A lone tryptophan sits on a strand of an archaeal DUF424 domain-containing protein, in a site where aromatic and aliphatic side chains mix with several charged ones. This protein is our target, and the binder is a nanobody. Every structure and every shift in binding described here comes from computation, not from experiment.

The target sequence: MNMRKWGRCVLLATCDAELLGKILREGKIVFEVREEFFKGSKVSVDEAIDLMKQSTIVNMVGQNIVGKAIERGLIHPEAVLRISGVPHAQIVKM

The starting nanobody: QVQLVETGGGSVQAGDSLTLSCAASERLLDDYDMGWYRQVPGKEREPVAALGPFGLLRNYADSVEGRFTISRDNAKNTMYLRMSSLKPEDTAVYYCAARDIRSPSGEYDYWGQGTQVTVSS

Residues are numbered sequentially along each chain, not by an antibody scheme. At the start, the binder's CDR2 lies against the target's F31, F37 and F38, CDR1 touches its W6, and CDR3 reaches its I57 and V92. Each variant is made from the best design so far, the incumbent, and compared with it.

What does L56→M do, given that this CDR2 leucine nestles against target F31, R34, F37, F38 and N59 and shares a backbone hydrogen bond with E32? The variant ranks worse. No reliable bound structure emerges, but a flexible methionine may fill this space less snugly.

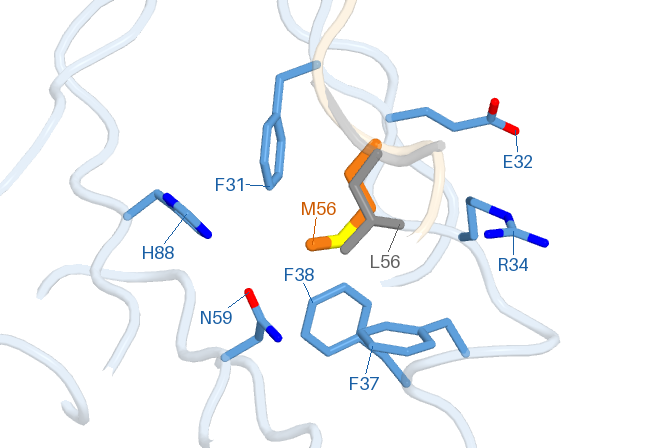
L56→M beside target F31, R34, F37 and F38, with the old side chain gray, the new one orange and target residues blue. Each close-up shows one of several predicted models, with close polar atoms joined by dashes; the description keeps to bonds found in a majority of the models.

How about L56→Y + L57→K, which also replaces the leucine resting on target F31 and L81? Predicted binding is weaker, and the binder's placement is uncertain. Either a bulky ring or a charge could disturb this greasy patch.

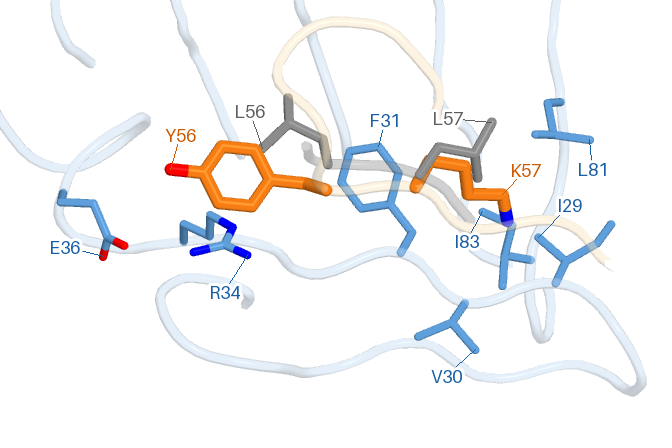
L56→Y + L57→K, laid onto the earlier pose, near target F31, R34 and L81.

Binder F54, also in CDR2, contacts target W6, L11, F37 and I57, so what follows from F54→L? Predicted affinity is lower. There is no trustworthy pose to inspect, though leucine probably cannot cover the surface that the ring does.

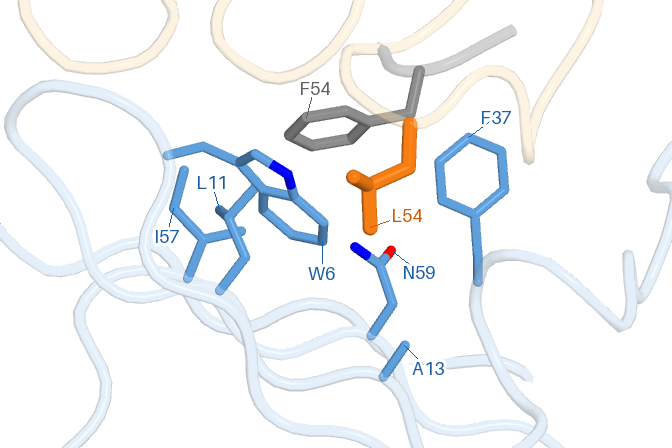
F54→L among target W6, L11, F37 and I57.

And if F54→K puts a lysine among those same neighbours? This is expected to be a weaker binder. Its contacts are unresolved, but burying a charge among hydrophobic residues is usually costly.

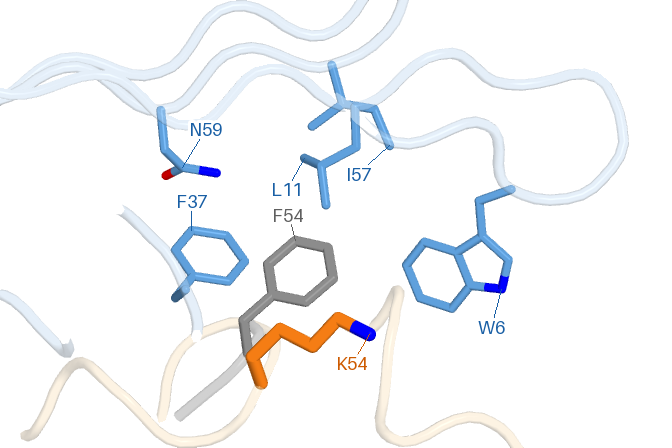
F54→K, overlaid on the earlier pose, with target W6, L11 and F37.

What of F54→M + N59→D, which exchanges the ring along with a CDR2 asparagine that grazes target K28 and I29? The pair ranks worse and has no dependable pose. Loss of the ring would fit the other results at 54, although the aspartate may contribute.

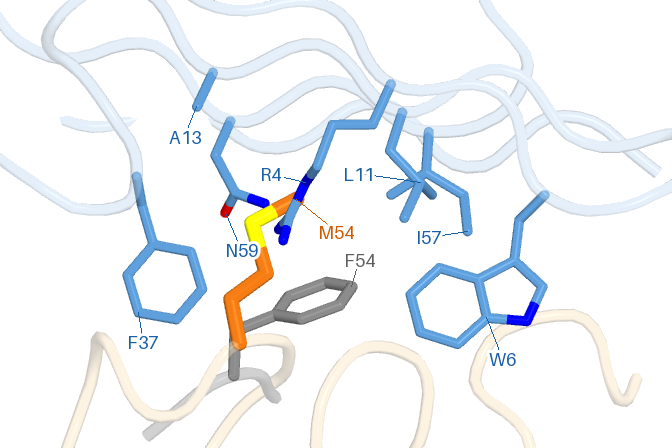
F54→M near target W6, L11, F37 and I57.

Back among the target's phenylalanines, how does L56→I fare, swapping leucine for its isomer? Binding is predicted to weaken. The complex is poorly defined, but with size and greasiness preserved, the position of the branch seems to matter.

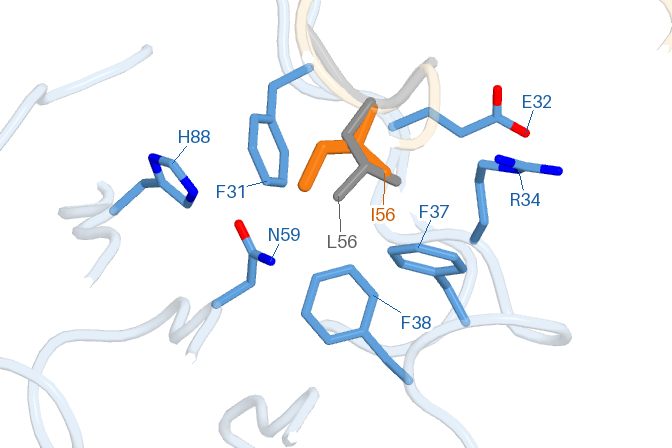
L56→I with target F31, F37 and F38.

In CDR1, R27 has no lasting target contact and D30 leans on target W6, so what comes of R27→L + D30→I? The result is lower predicted affinity. Without a settled pose, the contacts offer no explanation.

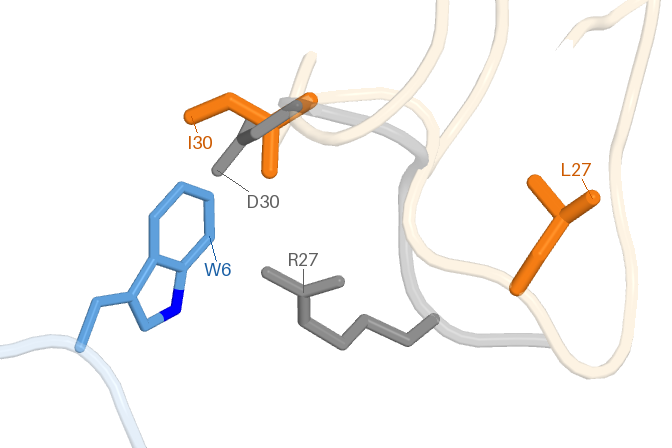
R27→L + D30→I, placed on the earlier pose, beside target W6.

What happens with R102→F, where a CDR3 arginine only brushes target C9, I57, V92 and M94? The variant ranks better and becomes the incumbent. The phenylalanine packs against those same residues, and its ring probably suits their nonpolar surface better than a charged group does.

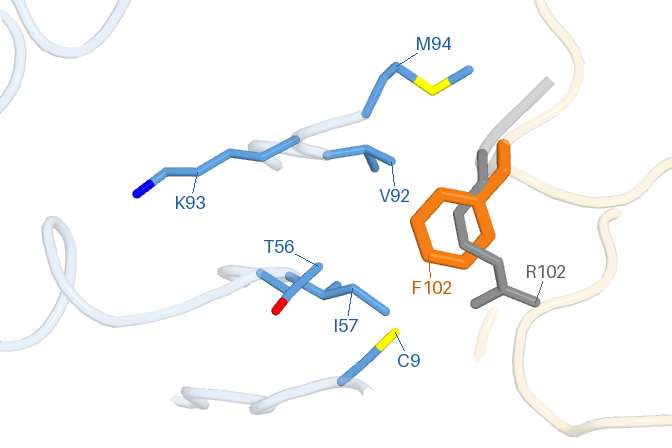
R102→F facing target C9, I57, V92 and M94.

Where does F54→V + L57→Y lead, when F54 has its hydrophobic contacts plus a backbone hydrogen bond to target R34, and L57 still meets target F31 and L81? Predicted binding is far weaker. No clear pose results; valine may leave a gap, tyrosine may crowd its neighbours, or both.

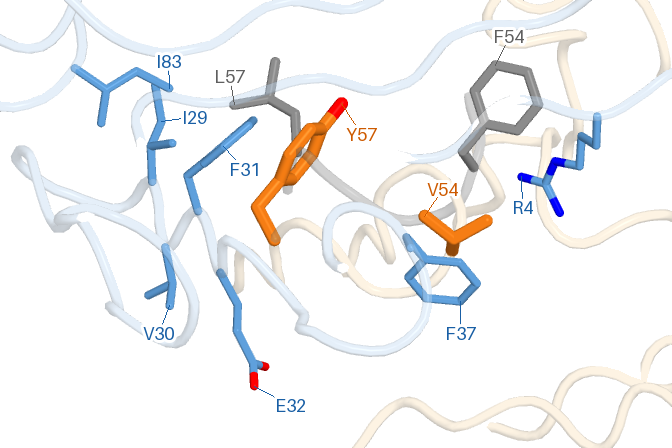
F54→V + L57→Y near target I29, F31, F37 and I83.

Can you call G55→E + R99→K, where the CDR2 glycine skims target R34 and the CDR3 arginine has no regular partner on the target? Predicted affinity is higher, and both mutations are kept. E55 lies against R34 and forms a salt bridge with it, while K99 stays out of steady contact. The charge pair is a plausible cause, but neither mutation is tested alone.

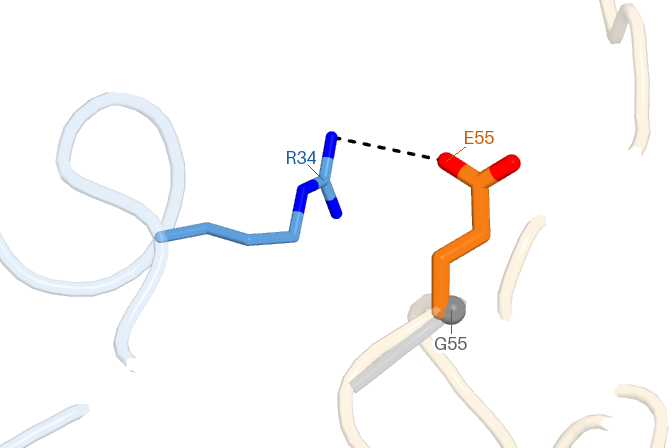
G55→E next to target R34.

CDR1's D31 rests against target W6, so what does D31→T bring? It ranks better and is carried forward. The threonine only grazes target I57, while binder E55 loses its salt bridge and binder F102 its packing on target M94. These contacts do not explain the gain.

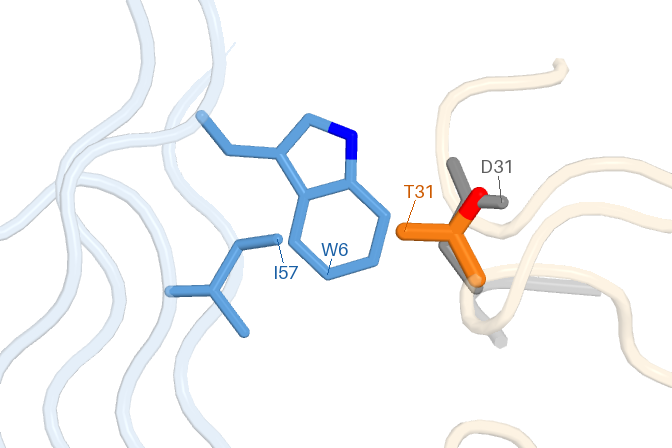
D31→T with target W6 and I57.

How does R58→S turn out, given that this CDR2 arginine makes a salt bridge with target E32 and a backbone hydrogen bond with target V30? We expect a weaker binder. Serine keeps the backbone bond but loses the salt bridge, which likely accounts for the drop. Elsewhere, binder L57 gains contact with target I29, and binder Y60 stops packing against target K28.

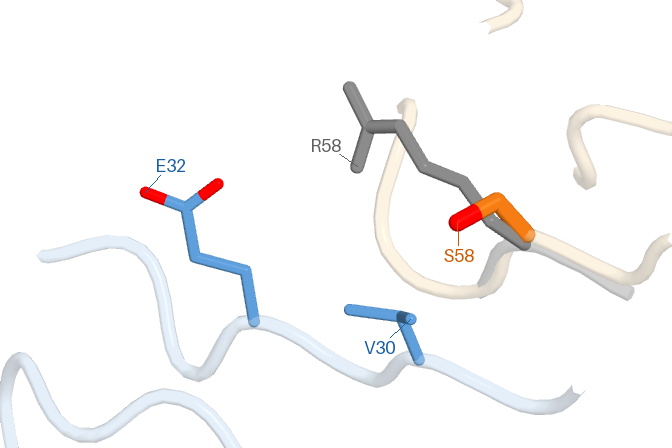
R58→S alongside target V30 and E32.

What does L56→Y do by itself, in leucine's place against target F31, F37 and F38? It ranks far worse, with no credible bound arrangement. The space is probably too tight for a tyrosine.

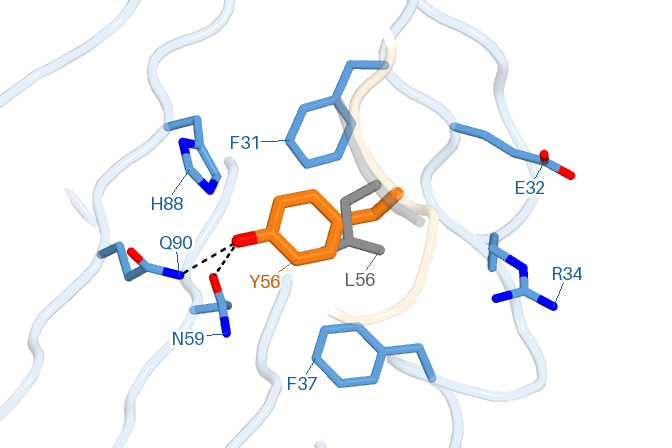
L56→Y among target F31, R34, F37 and N59.

And I101→L, at a CDR3 position that presses on target V92? Predicted affinity is about the same, so the incumbent stays. Leucine reaches target I57 as well as V92, while binder F102 loses its packing on target C9, and the two changes may cancel.

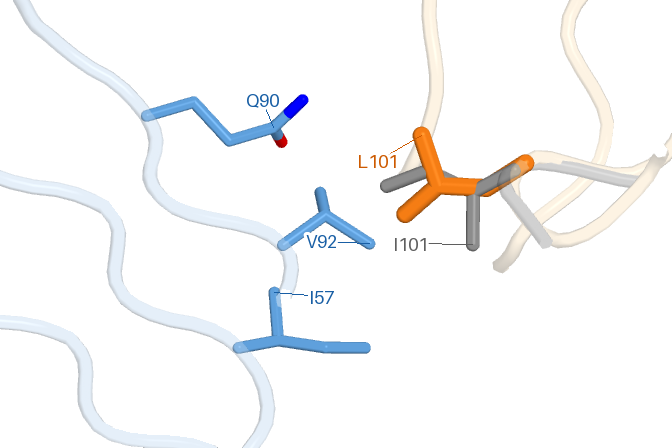
I101→L near target I57, Q90 and V92.

What if L57→W sets a tryptophan where leucine meets target F31 and L81? Predicted affinity falls sharply. The binder cannot be placed with confidence, but the indole is presumably too large for the spot.

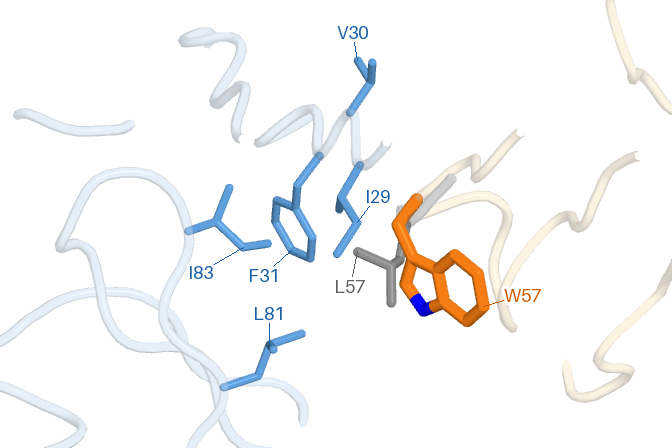
L57→W with target F31, L81 and I83.

How about E55→G + L56→T, removing the glutamate that lies on target R34 and the leucine among the phenylalanines? This is expected to be a far weaker binder, and its pose is unresolved. Earlier incumbents carry glycine at 55, so suspicion falls on the small, polar threonine, though its effect is not isolated.

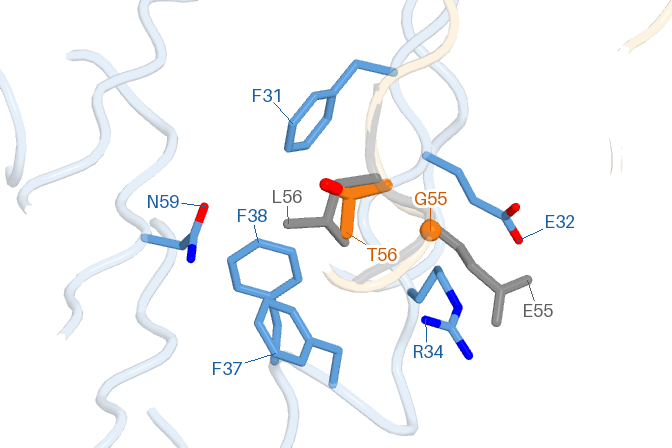
E55→G + L56→T beside target F31, R34, F37 and F38.

What follows when L57→I moves the branch on the side chain touching target F31 and L81? The variant ranks worse. Isoleucine holds on to F31 but loses L81, and binder Y60 no longer packs against target K28. Leucine's shape seems better able to span this patch.

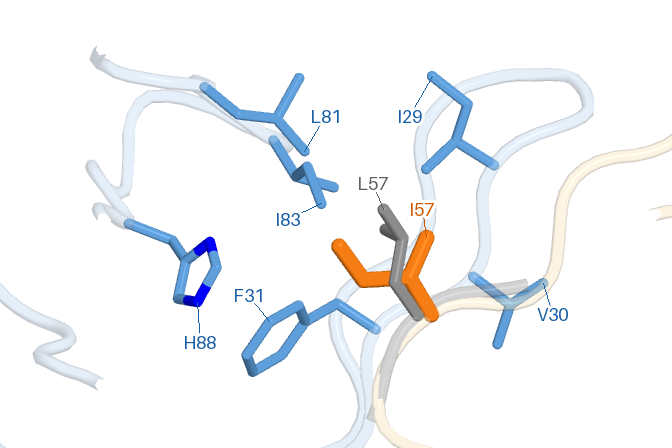
L57→I near target I29, F31 and L81.

What would you expect from L29→P, at a CDR1 position with no persistent target contact? Predicted binding is stronger, and the mutation is kept. Proline makes no steady contact either, but its neighbour D30 gains a salt bridge with target R4. By restricting the backbone, it may hold the loop in a shape that allows this pairing.

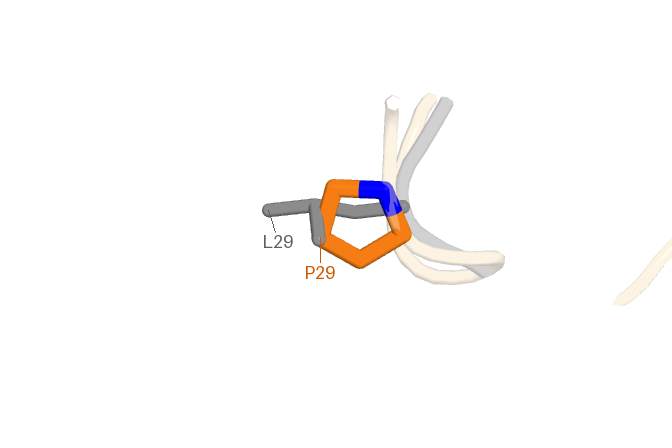
L29→P, with no target residue close enough to be drawn.

This last variant is the best overall. It carries L29→P + D31→T + G55→E + R99→K + R102→F, ranks far better than the start, and has a confidently predicted interface.

The final sequence: QVQLVETGGGSVQAGDSLTLSCAASERLPDTYDMGWYRQVPGKEREPVAALGPFELLRNYADSVEGRFTISRDNAKNTMYLRMSSLKPEDTAVYYCAAKDIFSPSGEYDYWGQGTQVTVSS

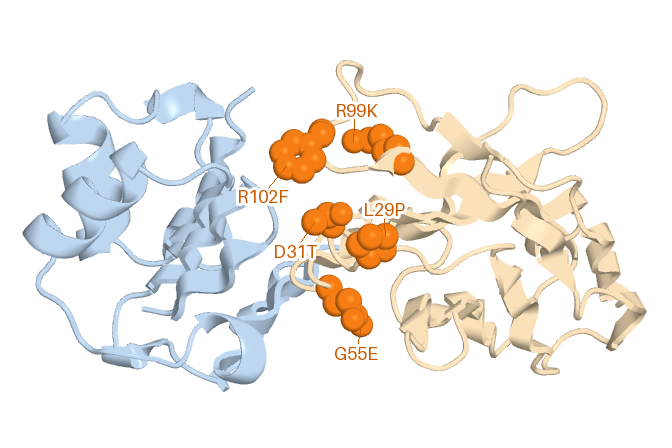
The final complex, with the target pale blue, the binder pale orange and side chains that differ from the start as orange spheres.

So what does this target want from a binder? The predictions favor a closely fitted hydrophobic core in CDR2: phenylalanine at 54 against target L11, F37 and I57, leucine at 56 among target F31, F37 and F38, and leucine at 57 spanning target F31 and L81. In CDR3, they favor phenylalanine over arginine at 102, where the ring finally lies on target T56, I57, V92 and M94, and they accept either isoleucine or leucine at 101.

Around that core, the backbones of binder residues 56, 58 and 60 hydrogen-bond to target E32, V30 and K28, respectively. Salt bridges join binder R58 to target E32, binder D62 to target K28, and binder D30 to target R4, the last perhaps helped by proline at 29. The predictions argue against giving up the arginine at 58, and above all against reshaping 54, 56 or 57. Every variant that alters one of those three ranks worse, whether the newcomer is larger, smaller, charged or merely branched differently.